# What a nanobody needs to bind a thioesterase-like protein

The target is a fluoroacetyl-CoA-specific thioesterase-like domain-containing protein from Carnobacteriaceae, possibly just one domain of it. The site centers on its N-terminus and first strand, along with neighboring strands and loops.

Target sequence: MFNTYEKIFTVKESETAEAVGSGSVPVLSTPHMIAYMENTAMDLISEELNETDTSVGVLINVNHLAPTAVNKVVSVEAKQTDKSGKEYTYEIKAYVDEKLIGKATHKRMIVDKEEFMKK

Starting nanobody (VHH, 121 residues): ELQLVESGGGLVQAGGSLTVSCAASGSTFSIYALGWSRQAPGKERELVAEISRRGSINYADTVKGRFTISRDNAKNTLYLQMNSLKPEDTAMYYCAALLPTRSLDKPSLYWGQGTQVTVSG

This is the structural model for those sequences.
Amino acid sequence: MFNTYEKIFTVKESETAEAVGSGSVPVLSTPHMIAYMENTAMDLISEELNETDTSVGVLINVNHLAPTAVNKVVSVEAKQTDKSGKEYTYEIKAYVDEKLIGKATHKRMIVDKEEFMKK
Amino acid sequence: ELQLVESGGGLVQAGGSLTVSCAASGSTFSIYALGWSRQAPGKERELVAEISRRGSINYADTVKGRFTISRDNAKNTLYLQMNSLKPEDTAMYYCAALLPTRSLDKPSLYWGQGTQVTVSG
Repeated sequence: MFNTYEKIFTVKESETAEAVGSGSVPVLSTPHMIAYMENTAMDLISEELNETDTSVGVLINVNHLAPTAVNKVVSVEAKQTDKSGKEYTYEIKAYVDEKLIGKATHKRMIVDKEEFMKK
Repeated sequence: ELQLVESGGGLVQAGGSLTVSCAASGSTFSIYALGWSRQAPGKERELVAEISRRGSINYADTVKGRFTISRDNAKNTLYLQMNSLKPEDTAMYYCAALLPTRSLDKPSLYWGQGTQVTVSG
């Protein structure tokens, strides 16, 4: 229905760079910010899937622009910007208190669940 | 609970202009992404325009350059200004509101009852 979707995430101690081993400081890790972004795009595309289909991420190009402490609320907005066959392109932005903390271009592919798992 | 009421529909000649409005009660618009969809007889409902909480706007290609969506959060009102109207724009126009969700929750989608726009000529 809508081409833009927003989800809200609260940063957990388990999601910090220190906790996941991607850095030494206790702020939101880049991998987990990416997880928030992909989850938001995945939920947006899910409204268009058949029961036998799923979507898989095939590209993400991300800038992590600001550190975010544990317990901060991150708002993630994903916007579909293109569709070509089974490939969907998204622009994704993450915010804390209206401050842009990250942005990405993301691509997802619609695939048959059973056929994908054979590979 | 959020309730949405559209108004401003009517009959207009091709090439003319019309503004439809959507008023909200029971909640404040500021926490919602908002949009206009339309349904012509015998066709599926299609998104016409949307505006996010942060003001990001999208239009369907068929209306881009002719229609303008705007929101007034202080008045709890959503607008669609329609210019250069064509017979193909004839449809029931629906207001929609989408509440952002936390983590694993599905979004809450709210619809108005619709307002008819008829373009003759």

All structures and binding effects here are computed estimates that only experiments could confirm. Numbering is sequential along each chain and follows no antibody scheme.

In the starting design, our first lead, CDR3 lies against target F2, Y5 and I8 and hydrogen-bonds to the strand's backbone. CDR2 supplies mostly polar contacts, including salt bridges to target E6 and E98.

## Step 1: N58T

Binder N58, in CDR2, hydrogen-bonds to target T4 and K79 and rests against the latter. Replacing it with threonine probably makes no difference to predicted binding.

T58 keeps only the bond to K79. Binder R54 also loses its links to target E6 and S75, and binder R102 slips off target I8. These contacts seem dispensable here, but the replacement is not kept.

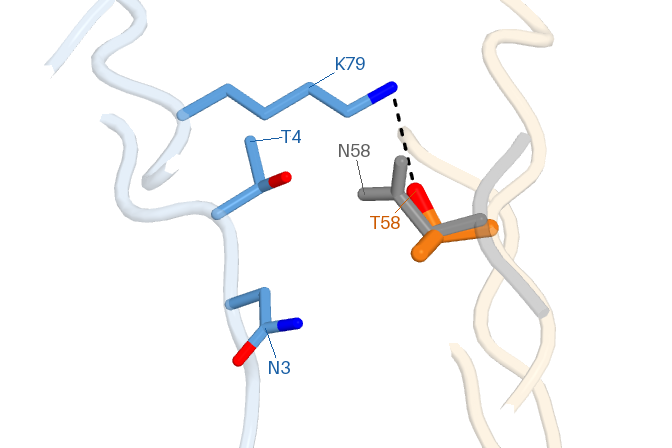
N58T beside target N3, T4 and K79, with the old side chain gray, the new one orange and target residues blue. Dashes in these pictures mark polar contacts in a single prediction; the text goes by what most predictions agree on, which may be fewer bonds.

## Step 2: L34V and L109I

Binder L34, in CDR1, only grazes target F2, while L109 in CDR3 sits against it. With both replacements in place, modelled binding is about the same as for the current lead.

Each new residue meets F2 much as before, which may be why these hydrophobic swaps are tolerated. Binder T101 gains hydrogen bonds to target Y5 and the E6 backbone, while binder R102 loses its packing against target I8. The lead stands.

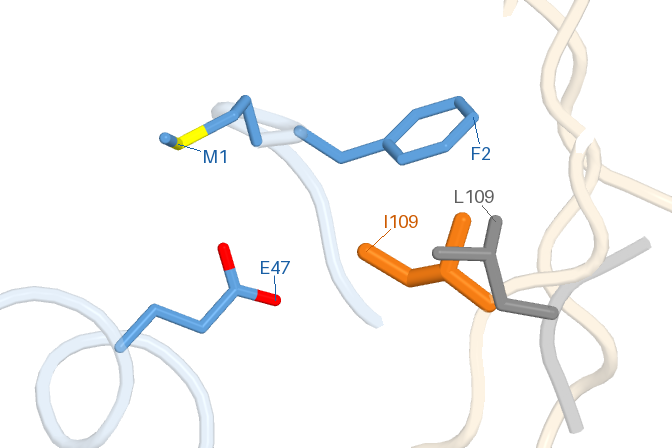
L109I with target M1, F2 and E47.

## Step 3: T101S and S103R

Both CDR3 residues make backbone-to-backbone hydrogen bonds with target I8, and the S103 backbone also bonds to target K7. Relative to the current lead, predicted binding improves.

S101 pairs with the backbones of target E6 and I8. R103 gives up its I8 bond but keeps the one to K7, lies along target F9 and K12, bonds to the T10 backbone and forms a salt bridge with E15. That reach may outweigh the nearby positive charge of K12, although this step cannot divide the credit. Both replacements are carried forward.

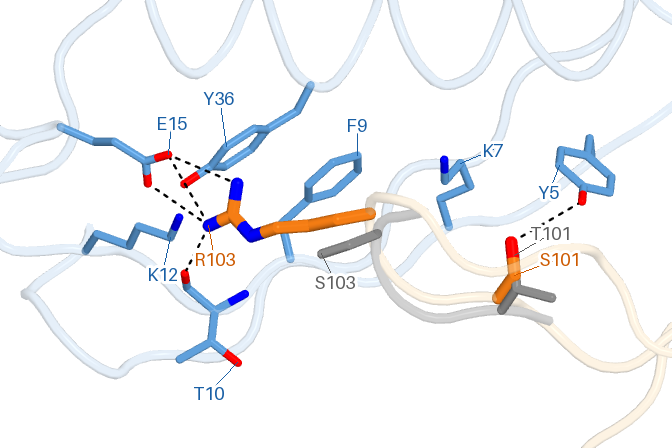
S103R and T101S with target Y5, K7, F9, T10, K12, E15 and Y36.

## Step 4: P100Y and L109T

Binder P100 rests on target E6 and I8, and binder L109 on target F2. Together, the replacements are predicted to impair binding.

Y100 touches the same residues as the proline, but T109 hardly reaches F2. Less hydrophobic cover for that ring could be the cause, as could losing proline's restraint on the loop. Neither replacement is kept.

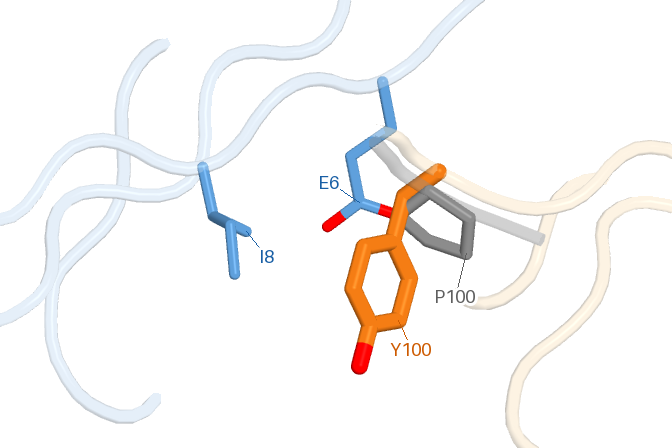
P100Y with target E6 and I8.

## Step 5: E50T and R103Y

Binder E50, in CDR2, contacts target F2 and N3 and hydrogen-bonds to the N3 and T4 backbone. Binder R103 spans target K7, F9, T10, K12 and E15. With these replacements in place, computed binding is far weaker than for the current lead.

The nanobody adopts a different pose, with T50 against target I8 and Y103 lacking any stable contact. Removing two polar anchors plausibly undoes the original arrangement, though either loss might dominate. The pair is dropped.

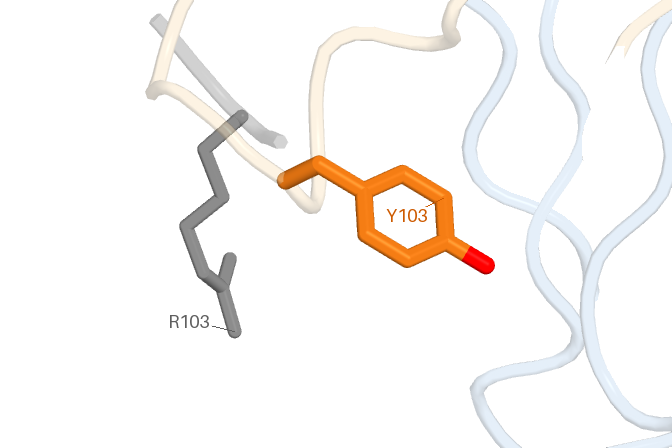
R103Y, with the old binder laid onto the new pose and no target residue near enough to draw.

## Step 6: A97V and R103W

Binder A97 just brushes target F2, while R103 has its contacts running from target K7 to E15. Against the current lead, predicted binding deteriorates sharply.

V97 remains marginal. W103 keeps target K7 and F9 and settles against A35, Y36 and N39, abandoning the T10 bond and E15 salt bridge. Binder P100 also loses target E6, though binder L47 and R102 gain contacts. Aromatic packing may be a poor substitute for arginine's polar interactions, but the valine could contribute too. The lead is unchanged.

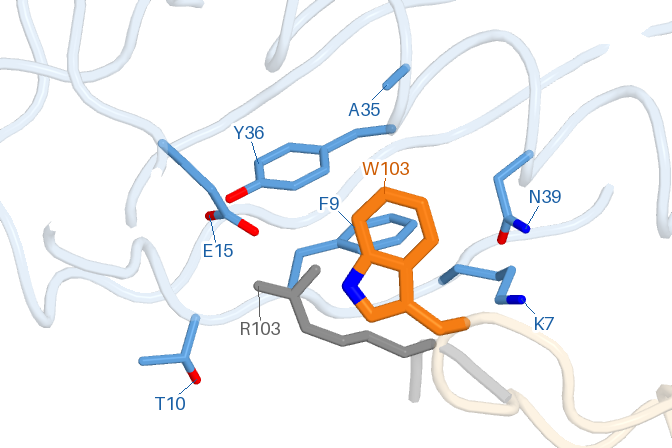
R103W with target K7, F9, T10, E15, A35, Y36 and N39.

## Step 7: R53K and L109Y

Binder R53, in CDR2, forms a salt bridge with target E6, and binder L109 covers target F2. This pair probably leaves modelled binding where it was.

K53 preserves the bridge and packs against E6. Y109 contacts target M1 and F2 and bonds to the F2 backbone, while binder L47 also meets F2. Keeping the charge and the hydrophobic cover appears sufficient, and the added contacts bring no evident gain. Neither replacement is adopted.

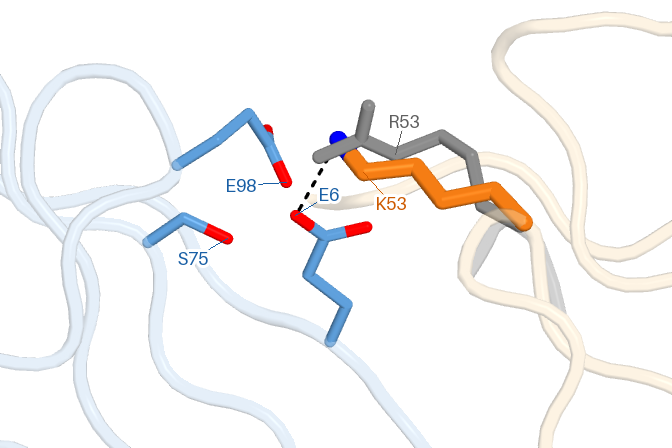
R53K with target E6, S75 and E98.

## Step 8: L34M

Binder L34 lies at the fringe of target F2. With methionine there, expected binding is about the same as for the current lead.

M34 is equally peripheral, which likely explains the indifference. Leucine stays.

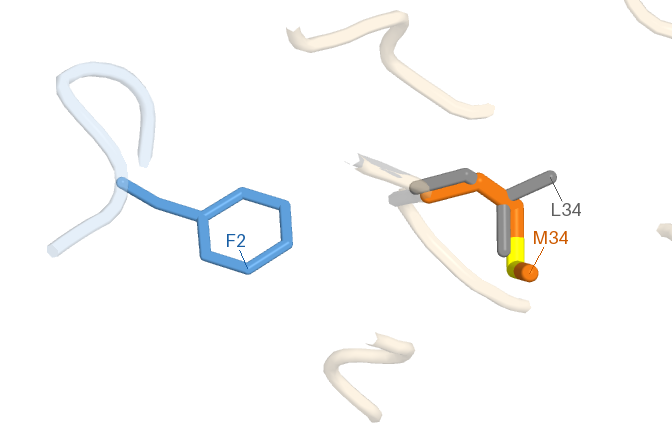
L34M with target F2.

## Step 9: S52T

In the current lead, CDR2 residue S52 makes only glancing contact with target T4 and E77. With this replacement, predicted binding improves.

T52 now packs against T4. Threonine retains the hydroxyl and adds a methyl group, which plausibly fills a small gap beside the target strand. The replacement joins the lead.

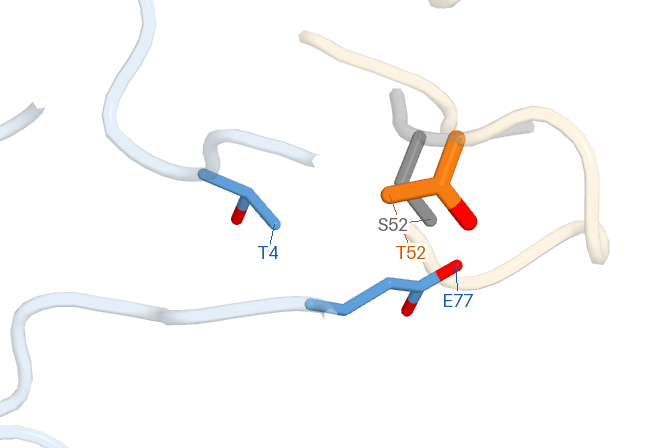
S52T with target T4 and E77.

## Step 10: T28S

Binder T28, in CDR1, has no lasting contact with the target. T28S probably has no effect on computed binding.

The serine makes none either, so this position seems to lie outside the interface. Threonine is retained.

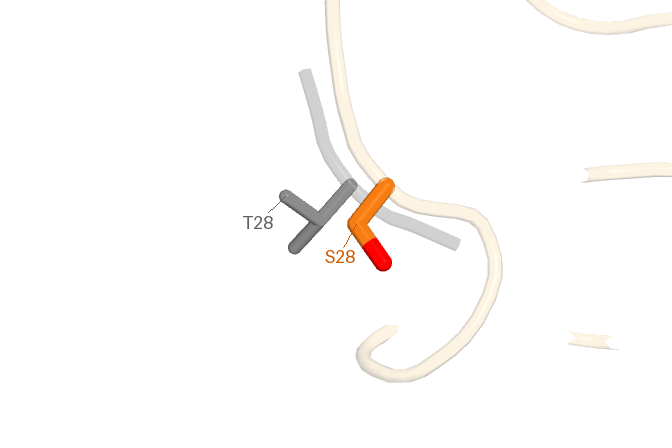
T28S, with no target residue close enough to show.

## Step 11: L98K

Binder L98, in CDR3, nestles against target F2 and Y5. With lysine in place, predicted binding is weaker than for the current lead.

K98 still touches both rings and adds a salt bridge to target E47. Contacts with target N3, T4 and Y5 appear elsewhere, while binder N58 loses its bond to T4. Stripping water from a charge beside aromatic rings may cost more than the bridge returns. The lead keeps leucine.

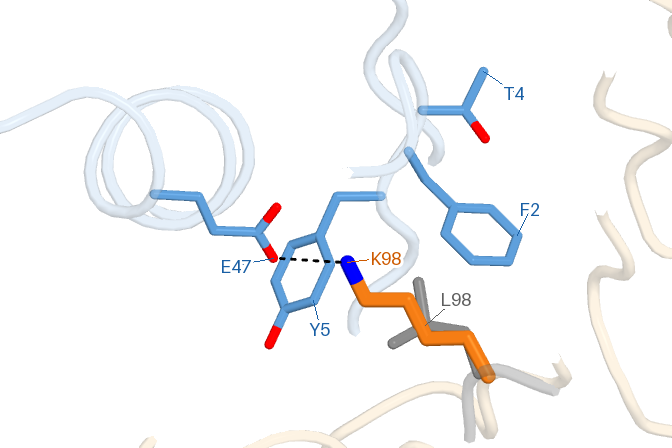
L98K with target F2, T4, Y5 and E47.

## Step 12: L98R

The same binder leucine, against target F2 and Y5, now becomes arginine. Relative to the current lead, modelled binding deteriorates.

R98 contacts both rings, bridges to target E47 and bonds to the target T4 backbone. The surrounding shifts match those with lysine, reinforcing the inference that this spot prefers an uncharged, hydrophobic side chain. The replacement is discarded.

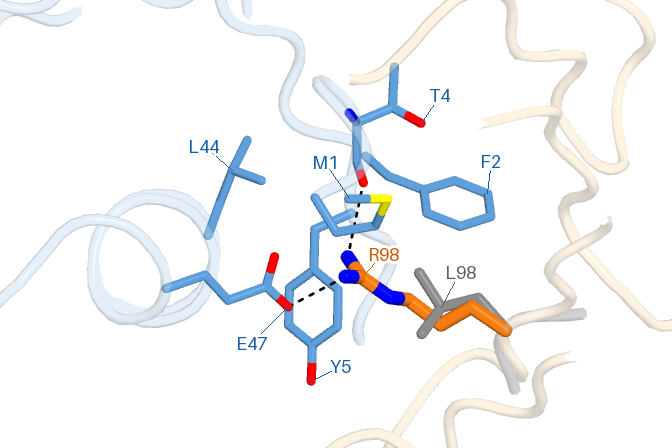
L98R with target M1, F2, T4, Y5, L44 and E47.

## Step 13: A33G

Binder A33, in CDR1, sets its methyl group against target F2. A33G is expected to impair binding.

Glycine scarcely reaches the ring, and the bond from binder N58 to target T4 disappears. A small packing gap or a looser backbone could account for the result. Alanine remains.

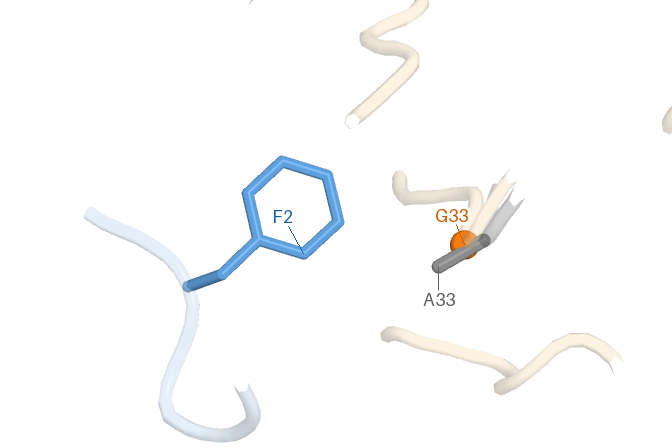
A33G with target F2.

## Step 14: A33G and L98R

Binder A33 and L98 both contact target F2, and L98 also meets target Y5. With the replacements combined, computed binding is weaker than for the current lead.

R98 again reaches target E47 and the T4 backbone, but binder G33 and L109 no longer pack against F2. Polar contacts also shuffle, with target E77 trading a salt bridge from binder R54 for a hydrogen bond from T52. Poorer enclosure of F2 is a likely factor, and the pair is set aside.

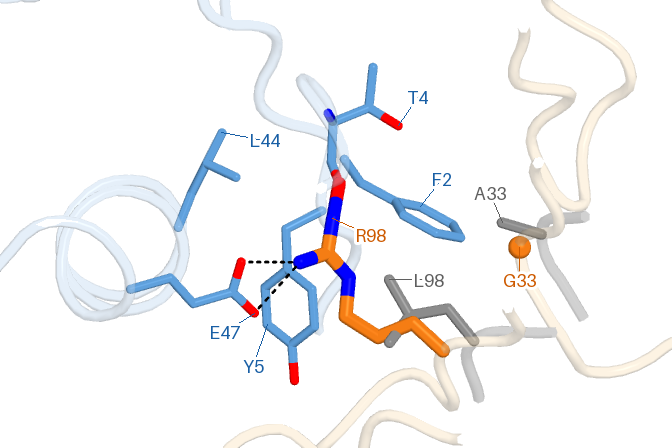
L98R and A33G with target F2, T4, Y5, L44 and E47.

## Step 15: S101T

Binder S101 pairs with the backbone of target E6 and I8, and this replacement restores the starting threonine. Compared with the current lead, predicted binding declines.

T101 keeps that pairing and adds a bond to target Y5. Binder N58 loses its bond to target T4, but that loss was tolerated in step 1, so the contacts offer no clear explanation. Still, the reversal shows that serine itself contributes in this background, and it stays.

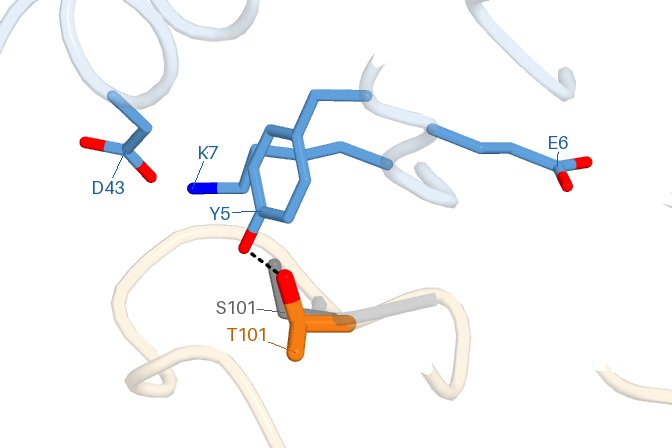
S101T with target Y5, E6, K7 and D43.

## Step 16: L34M and L98R

Binder L34 skims target F2, while L98 presses against target F2 and Y5. The combination probably weakens modelled binding.

M34 stays peripheral, and R98 repeats its contacts with target F2, T4, Y5 and E47. Since L34M alone was neutral and L98R alone was unfavorable, the arginine is the likely cause. The lead holds.

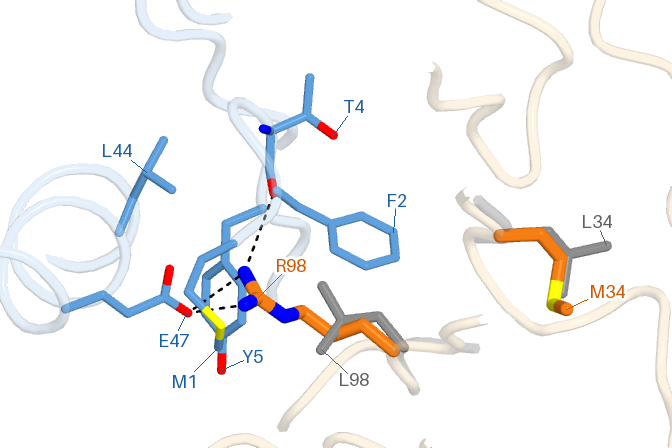
L98R and L34M with target M1, F2, T4, Y5, L44 and E47.

## Step 17: R102K

In the current lead, binder R102 only lightly touches target K7 and I8. With lysine in place, predicted binding is about the same.

K102 is just as loosely engaged and carries the same charge, so the target presumably sees little difference. The replacement is not taken up.

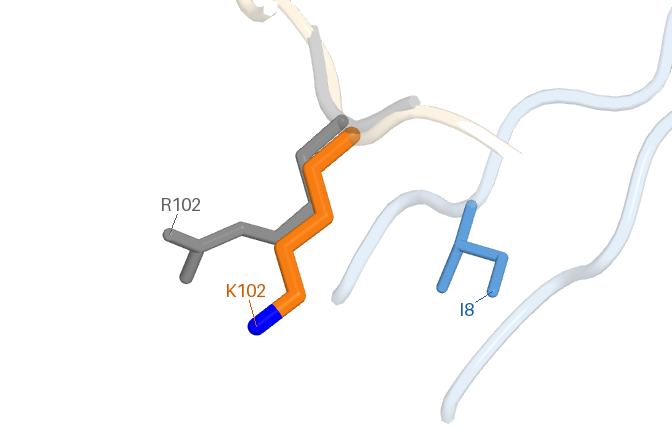
R102K with target I8.

## What this target wants from a binder

The best design is the lead from step 9, carrying S52T, T101S and S103R. It is predicted to bind far better than the start, with moderate confidence in the modelled interface.

Final sequence: ELQLVESGGGLVQAGGSLTVSCAASGSTFSIYALGWSRQAPGKERELVAEITRRGSINYADTVKGRFTISRDNAKNTLYLQMNSLKPEDTAMYYCAALLPSRRLDKPSLYWGQGTQVTVSG

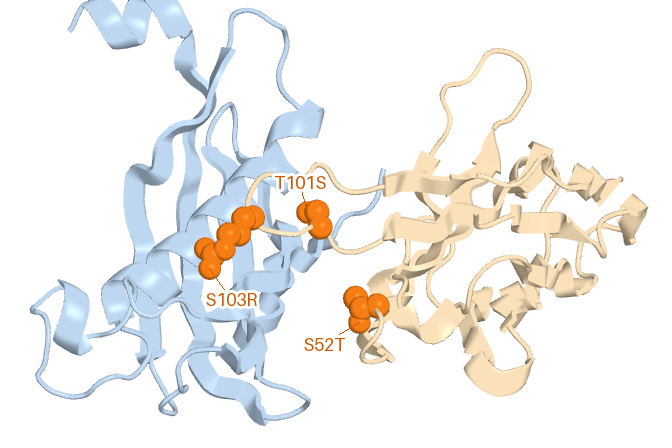
The whole final complex, with the target pale blue, the binder pale orange and side chains that differ from the start as orange spheres.

The predictions favor a hydrophobic enclosure for target F2 and Y5, built from binder A33, A96, L98, P107 and L109. Alanine is preferred to glycine at 33, and leucine to a positive residue at 98. Isoleucine and tyrosine appear tolerated at 109.

Along the target's first strand, they favor serine at binder 101, pairing with the backbone next to P100. Binder R103 extends the interface to target T10 and E15, suggesting that a long, positive side chain suits it, although that position was never changed alone.

In CDR2, the favored design has E50 bonding to the target's N-terminal backbone, threonine at 52 against target T4, and positive residues at 53 and 54 facing the acidic patch of target E6, E77 and E98. Conservative replacements at binder 28, 34, 58 and 102 change little.

The predictions argue against uncovering target F2 or placing lysine or arginine at binder 98, even when a salt bridge forms. Aromatics at 100 or 103, threonine at 50 or 109 and valine at 97 also deserve caution, though each was seen only as part of a pair.